# Reading a nanobody's interface with an SCP2 domain

The surface covered by this nanobody consisted of two helical stretches, a short strand and their connecting loops on an SCP2 sterol-binding domain-containing protein from an Alphaproteobacteria bacterium. All structures and outcomes here came from computation, not from experiment.

Target sequence: MTLDTLIARFQDKLKTHPDFRATVKFDLGADGILLVDSTSRPGKVAAQDGEAQLTLTLAKDLLLGFMAGTKDPNVAYLTGKLKVKGPMGLAMKLNALLED

Starting nanobody (125 residues): QVQLVESGGGSVQAGGSLRLSCAASGKTDDIQVYGWFRQAPGKEREGVAALVLLVSRTYYADSVKGRFTVSLDNAKNTVYLQMNSLKPEDTALYYCAARDETIVVLDDESKYQYWGQGTQVTVSA

Predicted structure:
Amino acid sequence: MTLDTLIARFQDKLKTHPDFRATVKFDLGADGILLVDSTSRPGKVAAQDGEAQLTLTLAKDLLLGFMAGTKDPNVAYLTGKLKVKGPMGLAMKLNALLED
Amino acid sequence: QVQLVESGGGSVQAGGSLRLSCAASGKTDDIQVYGWFRQAPGKEREGVAALVLLVSRTYYADSVKGRFTVSLDNAKNTVYLQMNSLKPEDTALYYCAARDETIVVLDDESKYQYWGQGTQVTVSA
């Protein structure tokens, strides 16, 4: 599966969370990098590398599971399957977005 | 990049209470876990408590469960260890520690990147 499905799903998430304003990088390993920039509206989601305030490292299927509500970001974080780098205040806001 | 300074140690009679403080300064925004460790004379340093910030989870050594409480004042960047019902066996040098990644292993000091100098707690019979 390409990153196009993740891009589309994340774009929809940004539409329903207009108060989320950040740059976030999802490092999916061999599956590539997803860069989210919602500091301006409309927010941008693209399969590319770049600078970001927050970096999440996880498997692609895990991120799909978060978006589909079949995987719990808190469990993934506590078990080391999701690694987070950057400000914890911003990470908390992203976690709320992912759980919604 | 992170400095940790413990305070609040001292001498107390068995059954008493103390509250330790750990003031964090520097690049504290990235800290994900705070831990408390202790080392009694002639013994290895052991984990006492941990706080995982993102999910607000606390972990305790069996020997202190129900007596010790770890907490964070985020506005002050200060971690506390409230120690109640103290026993002579709690006598030790207490250290605050921190790391900027998750994976909580309560009793694995090699996982912590930043350490304070320690504060002495002495509990007399």
């Amino acid at each position: 599966m390409t990153l196009d499905t993740l891009i589309a799903r994340f774009q929809d998430k940004l539409k329903t969370h207009p108060d989320f304003r950040a740059t976030v990088k999802f490092d999916l390993g061999a599956d590539g990098i997803l860069l989210v920039d919602s500091t301006s509206r409309p927010g941008k989601v693209a399969a590319q590398d770049g600078e970001a305030q927050l970096t999440l490292t996880l498997a692609k299927d895990l991120l799909l599971g978060f978006m589909a509500g079949t995987k719990d970001p808190n469990v993934a974080y506590l078990t080391g399957k999701l690694k987070v780098k950057g400000p914890m205040g911003l990470a908390m806001k992203l976690n709320a977005l992912l759980e919604d | 990049q992170v400095q940790l300074v413990e305070s609040g140690g001292g001498s107390v009679q068995a059954g008493g209470s103390l509250r330790l403080s750990c003031a964090a300064s520097g690049k504290t925004d990235d800290i994900q876990v705070y831990g408390w460790f202790r080392q009694a004379p002639g013994k290895e340093r052991e984990g006492v408590a941990a706080l995982v910030l993102l999910v607000s989870r606390t972990y305790y050594a069996d020997s202190v469960k129900g007596r010790f409480t770890v907490s964070l004042d985020n506005a002050k960047n200060t971690v506390y260890l409230q120690m109640n019902s103290l026993k002579p066996e709690d006598t030790a040098l207490y250290y605050c520690a921190a790391r900027d990644e998750t994976i909580v292993v309560l009793d694995d000091e090699s996982k912590y990147q930043y350490w304070g100098q320690g504060t002495q707690v002495t509990v007399s019979a």

Numbering runs sequentially along each chain, without an antibody scheme. Every substitution was in the binder, and each mutant was built on and compared with the running best.

## 1. D30Y

Binder Asp30, in CDR1, only grazed the target's Gly86 and Pro87. Predicted binding was greatly enhanced by D30Y, which became the running best. Tyr30 packed against both residues. A glycine-proline turn offers no positive charge to pair with, so removing the carboxylate, adding packing or both may have helped.

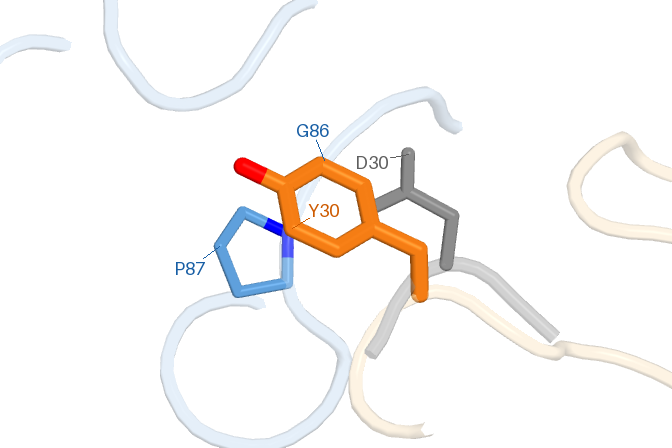
D30Y beside target Gly86 and Pro87, with the old side chain gray, the new one orange and target residues blue. Throughout, dashed lines are the polar contacts of just the one model drawn; the discussion ignores those that don't recur across predictions.

## 2. L53V/V104T/D107F

Binder Leu53, in CDR2, brushed target Met92. In CDR3, Val104 skimmed target Leu78, Thr79 and Gly80, while Asp107 had no stable contact. With L53V/V104T/D107F introduced, predicted affinity rose, and all three were carried forward.

Val53 packed against target Met88, while positions 104 and 107 engaged no more than before. Binder Ile103 gained target Tyr77 and Leu78, and binder Thr102 lost Tyr77. The new nonpolar contacts may have helped, but no substitution could be credited alone.

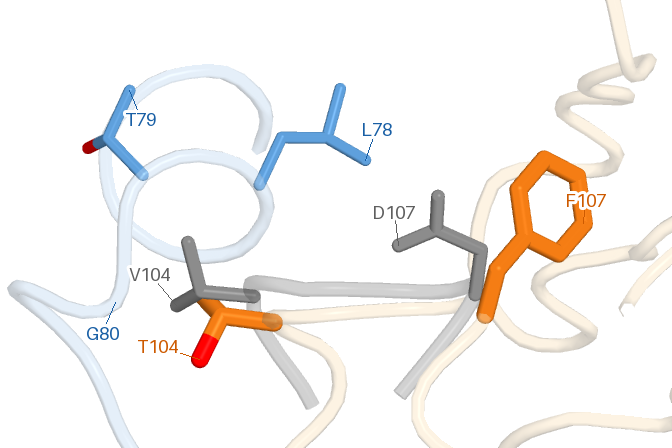
V104T and D107F, shown with target Leu78, Thr79 and Gly80.

## 3. L54F

Binder Leu54, in CDR2, lay against target Tyr77, Ala91 and Met92. The verdict on L54F was likely worse binding, and it was dropped. Phe54 kept those partners and added target Asn95, so the contacts did not explain the loss. A rigid ring may have fitted this arrangement less comfortably than leucine.

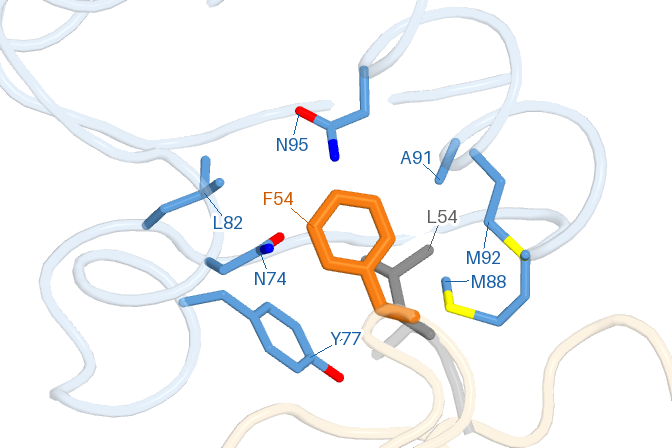
L54F among target Asn74, Tyr77, Leu82, Met88, Ala91, Met92 and Asn95.

## 4. D29E

Binder Asp29 formed a backbone-to-backbone hydrogen bond with target Met88. Once D29E was introduced, binding was expected to stay about the same, and the running best stood. Glu29 kept the bond, as suits an interaction that uses no side-chain atoms.

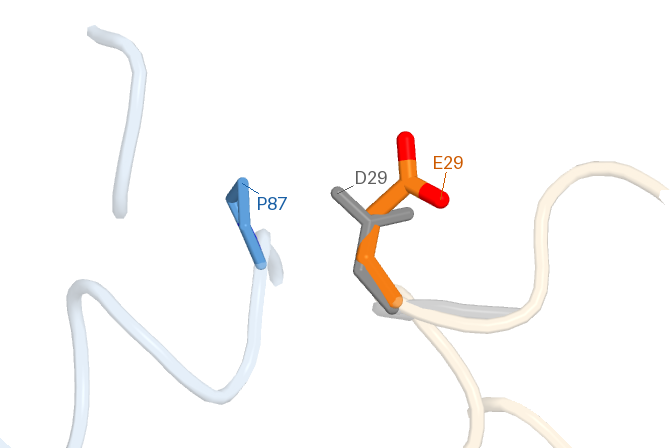
D29E near target Pro87.

## 5. D29A/V52M/L54Y

Binder Asp29 bonded to target Met88, Val52 rested on target Tyr77, and Leu54 met target Tyr77, Ala91 and Met92. With D29A/V52M/L54Y in place, predicted binding fell, and the mutant was discarded.

Ala29 kept the backbone bond, and Met52 added target Leu78. Tyr54 lost target Met92 but gained Val84, Met88 and Asn95, hydrogen-bonding to the last. Binder Val55 traded target Leu78 for Tyr77, and binder Thr102 regained Tyr77 as Ile103 lost both. The larger side chains may have displaced their neighbors, though no single cause was isolated.

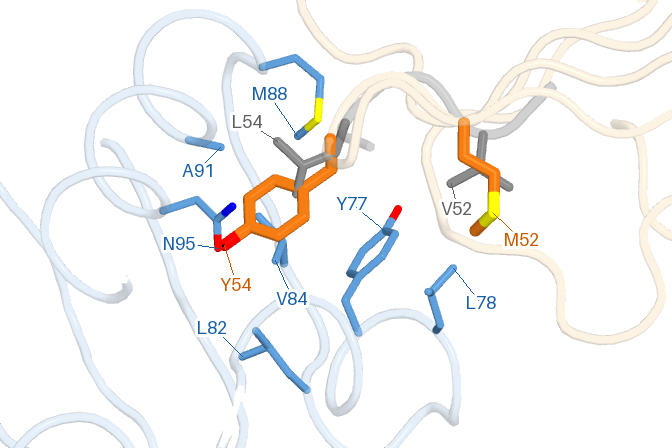
L54Y and V52M with target Tyr77, Leu78, Leu82, Val84, Met88, Ala91 and Asn95.

## 6. Q32L/R57M/I103M

Binder Gln32 hydrogen-bonded to the target's Tyr77 and Val84 backbone and leaned on its Met88. Binder Arg57 grazed target Leu78, and Ile103 packed against target Tyr77 and Leu78. Modelled binding was greatly diminished by Q32L/R57M/I103M, which was rejected.

Leu32 kept only the Met88 contact. Met57 settled on Leu78, and Met103 kept isoleucine's partners. Binder Val52 lost Tyr77, while Asp29 gained target Pro87 and a bond to the Gly89 backbone. Q32L was the likeliest cause, since leucine's side chain cannot hydrogen-bond.

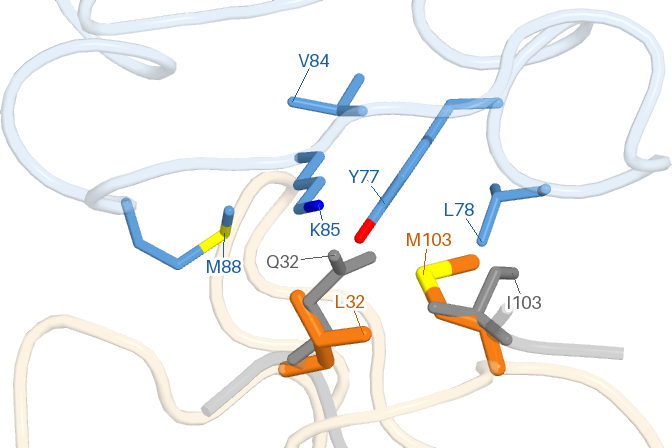
Q32L and I103M with target Tyr77, Leu78, Val84, Lys85 and Met88.

## 7. R99T

Binder Arg99, in CDR3, had no lasting target contact. With R99T introduced, computed affinity rose, making this the running best.

Thr99 also stayed off the target. However, binder Thr102 now packed against target Tyr77 and Lys83 and hydrogen-bonded to the Val84 backbone, while binder Ile103 released Tyr77 and Leu78. The benefit was probably indirect, with a smaller, uncharged residue letting CDR3 settle against the strand.

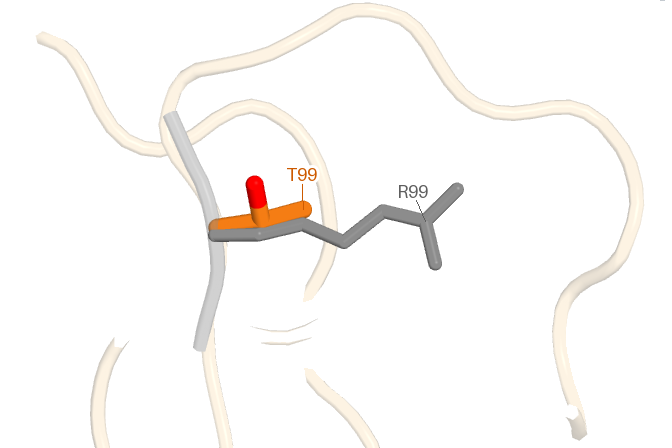
R99T, with no target residue near enough to draw.

## 8. Y30F/Y59F/D100Q

Binder Tyr30 covered target Gly86 and Pro87, Tyr59 brushed target Leu78, and Asp100 had no stable contact. The forecast for Y30F/Y59F/D100Q was likely no change, so it was not kept. Each new residue behaved like its predecessor, and binder Val52 picked up Leu78. Neither tyrosine hydroxyl appeared important.

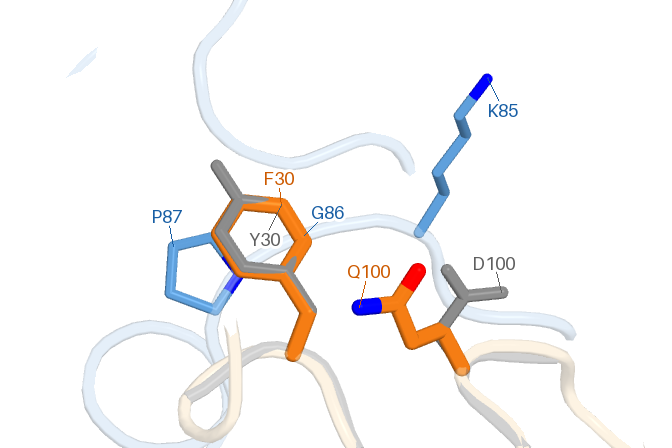
Y30F and D100Q, shown with target Lys85, Gly86 and Pro87.

## 9. T102L

Binder Thr102 lay against target Tyr77 and Lys83 and bonded to the Val84 backbone. If T102L was introduced, the prediction was that binding would weaken, so threonine stayed.

Leu102 touched target Tyr77 and Leu78 but lost Lys83 and the hydrogen bond. Binder Thr104 also lost a contact it had acquired with target Thr79. Extra nonpolar bulk apparently could not replace a small polar residue fitted to the strand.

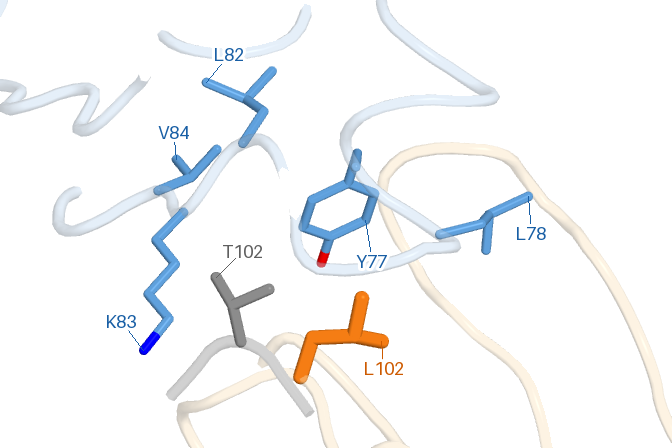
T102L with target Tyr77, Leu78, Leu82, Lys83 and Val84.

## 10. Y30F/D100S/T104S

Binder Tyr30 sat on target Gly86 and Pro87, Asp100 lacked a steady partner, and Thr104 met target Thr79. With Y30F/D100S/T104S in place, predicted binding stayed level, leaving the running best unchanged. The new residues reproduced that pattern, and binder Val52 and Arg57 gained target Leu78. Threonine's methyl group at 104 seemed dispensable.

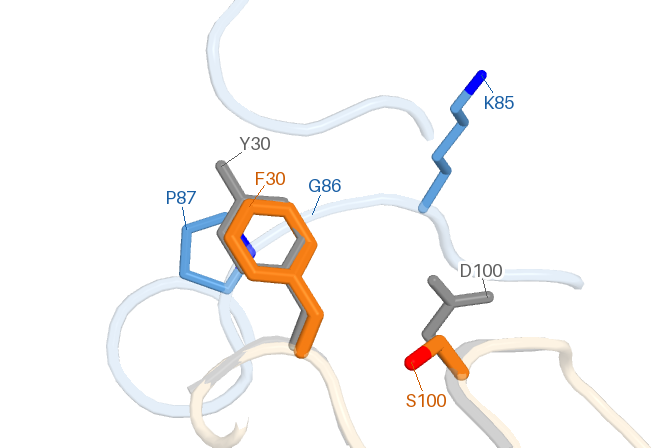
Y30F and D100S, shown with target Lys85, Gly86 and Pro87.

## 11. Y30N

Binder Tyr30 packed against target Gly86 and Pro87. Predicted binding was essentially unaffected by Y30N, which was not adopted. Asn30 held only Gly86. Because asparagine resembles an uncharged aspartate, the first mutant's gain may have owed more to removing the charge than to adding a ring, although other positions had since changed.

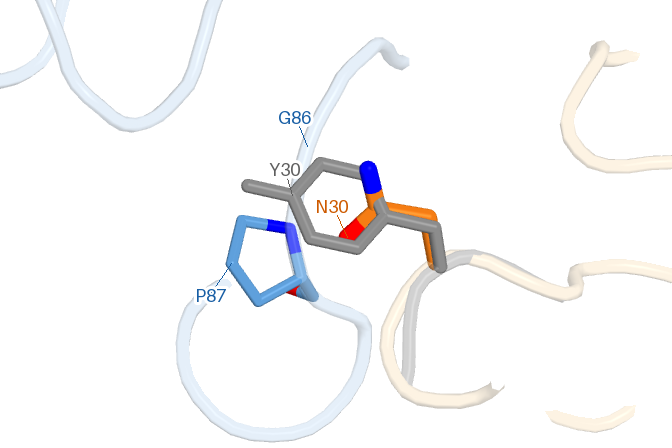
Y30N beside target Gly86 and Pro87.

## 12. Y30S/L106Y/F107L

Binder Tyr30 rested on the target's Gly86-Pro87 turn, while Leu106 and Phe107 had no stable contacts. With Y30S/L106Y/F107L introduced, modelled affinity held steady, and the running best remained. Ser30 merely skimmed the turn and target Met88, Tyr106 grazed target Leu78, and Leu107 stayed clear. Close packing at 30 again looked optional.

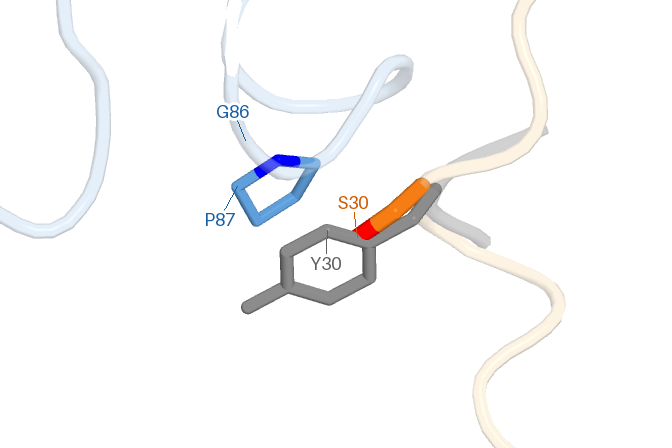
Y30S beside target Gly86 and Pro87.

## 13. I31S

Binder Ile31 made only glancing contact with target Met88. The short version for I31S was likely no change in binding, and it was set aside. Ser31 touched Met88 just as lightly, suggesting that isoleucine's nonpolar bulk had contributed little.

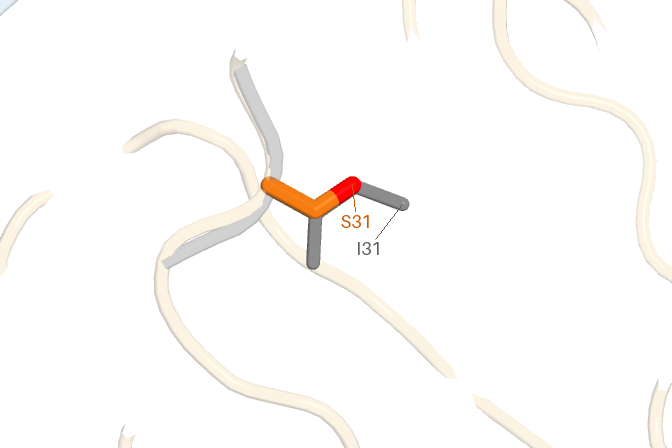
I31S, with no target residue within drawing range.

## 14. Y30W

Binder Tyr30 lay over target Gly86 and Pro87. If Y30W was introduced, binding was expected to remain much the same, so tyrosine was retained. Trp30 extended the packing to target Lys85. The site evidently had room for a larger ring but offered no reward for it.

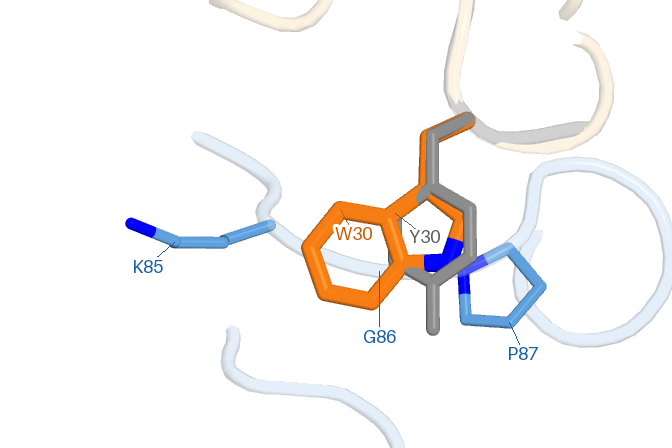
Y30W with target Lys85, Gly86 and Pro87.

## 15. Y30L

Binder Tyr30 presented an aromatic ring to target Gly86 and Pro87. With Y30L in place, computed binding stayed level, and the running best stood. Leu30 covered both residues, and binder Arg57 gained target Leu78. Aromaticity appeared unnecessary here.

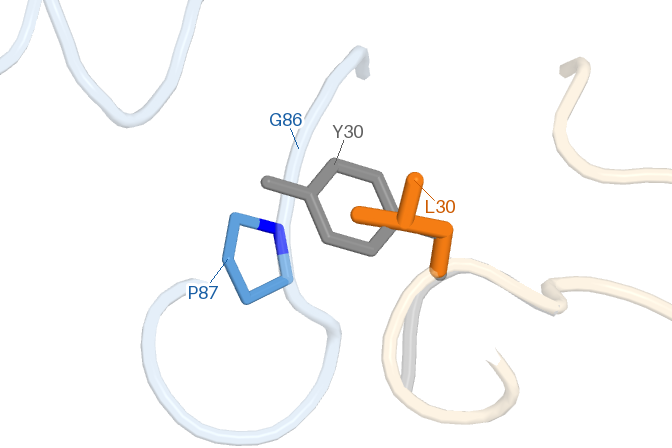
Y30L beside target Gly86 and Pro87.

## 16. L54F

L54F was examined again, now with Thr99 present and binder Leu54 touching target Tyr77, Met88, Ala91 and Met92. Predicted binding was essentially unaffected, and leucine stayed.

Phe54 lost Met92 but gained target Leu82 and Asn95, while binder Arg57 gained target Leu78. The contrast with mutant 3 suggested that the ring's cost depended on the surrounding binder, though it helped in neither setting.

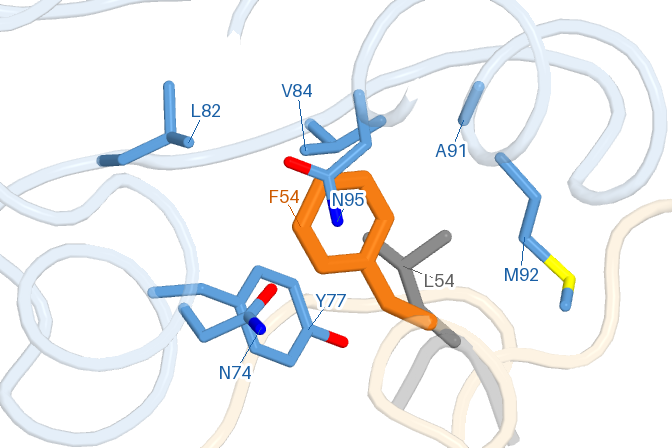
L54F among target Asn74, Tyr77, Leu82, Val84, Ala91, Met92 and Asn95.

## 17. Y30N/Q32L/T102K

Binder Tyr30 covered the target's turn. Binder Gln32 and Thr102 both engaged the target's Tyr77 and Val84 backbone, and also touched its Met88 and Lys83, respectively. With Y30N/Q32L/T102K introduced, predicted affinity fell sharply, and the mutant was rejected.

No reliable bound arrangement emerged, so new contacts could not be read. Since Y30N alone had been tolerated, suspicion fell on the other two, which replaced both partners of Val84 and may have put a positive charge beside Lys83.

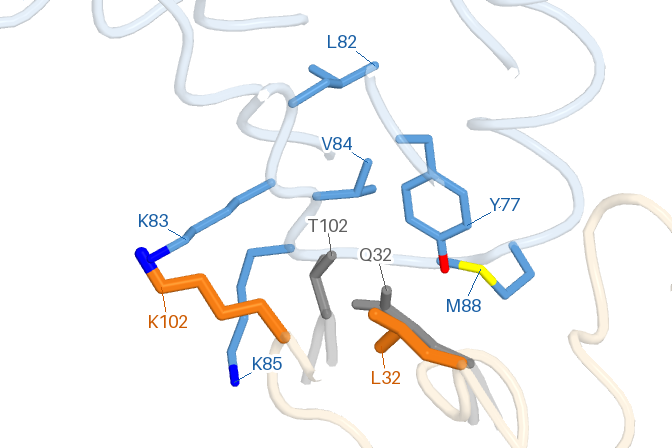
T102K and Q32L laid onto the earlier design's pose, with target Tyr77, Leu82, Lys83, Val84, Lys85 and Met88.

## 18. Y59S

Binder Tyr59 only brushed target Leu78. The forecast for Y59S was likely no change in binding, and it was not carried forward. Ser59 lost steady contact, while binder Arg57 packed against Leu78. The ring was probably too peripheral to matter.

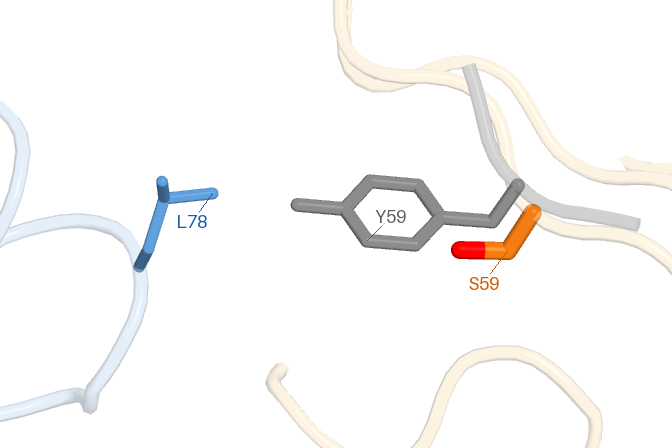
Y59S near target Leu78.

## 19. Q32I/V55L/T104S

Binder Gln32 bonded to target Tyr77 and Val84 and leaned on Met88. Binder Val55 packed against target Asn74 and Leu78, and Thr104 against target Thr79. If Q32I/V55L/T104S was introduced, binding was predicted to weaken greatly, so it was discarded.

The complex could not be modelled with confidence. T104S had been tolerated in mutant 10, leaving the loss of glutamine's hydrogen bonds as the leading explanation, although crowding by Leu55 remained possible.

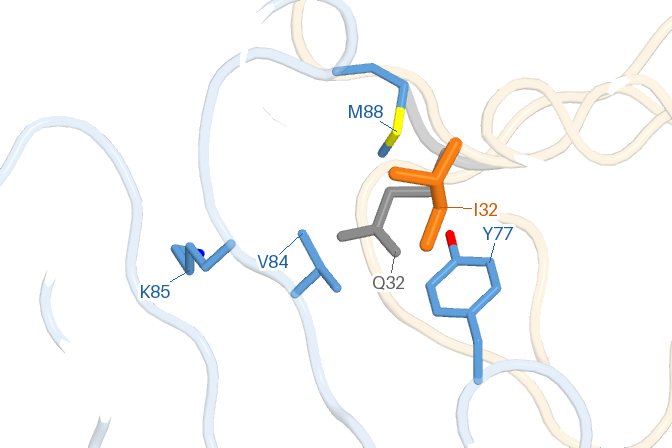
Q32I with target Tyr77, Val84, Lys85 and Met88.

## The best design and what this target favors

The best design was mutant 7, carrying D30Y/L53V/R99T/V104T/D107F. Its interface was confidently modelled, and its predicted binding was far better than the starting nanobody's.

Final sequence: QVQLVESGGGSVQAGGSLRLSCAASGKTDYIQVYGWFRQAPGKEREGVAALVVLVSRTYYADSVKGRFTVSLDNAKNTVYLQMNSLKPEDTALYYCAATDETITVLFDESKYQYWGQGTQVTVSA

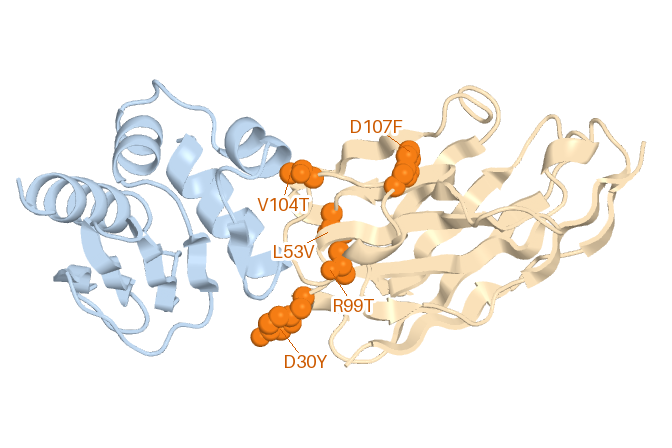
The final complex, with the target pale blue, the binder pale orange and side chains that differ from the start as orange spheres.

The predictions favored polar anchors at the target's Tyr77 and Val84 backbone, supplied by binder Gln32 and Thr102. Every mutant lacking Gln32 fared far worse, though that substitution was never made alone. Threonine was also preferred to arginine at binder position 99, probably because it helped seat Thr102.

Beside these anchors, the models favored modest aliphatic side chains. Binder Val52, Val53, Leu54 and Val55 covered target Asn74, Tyr77, Leu78, Met88, Ala91 and Met92. At the edge, binder position 29 bonded to Met88 through its backbone, and position 30 accepted uncharged residues of many sizes. Binder positions 31, 59, 100, 106 and 107 appeared permissive, and either threonine or serine served at 104.

The predictions argued against aspartate at binder position 30, nonpolar replacements at 32 or 102, and aromatic bulk at 54. They favored preserving the hydrogen bonds to Tyr77 and Val84 over simply adding contacts.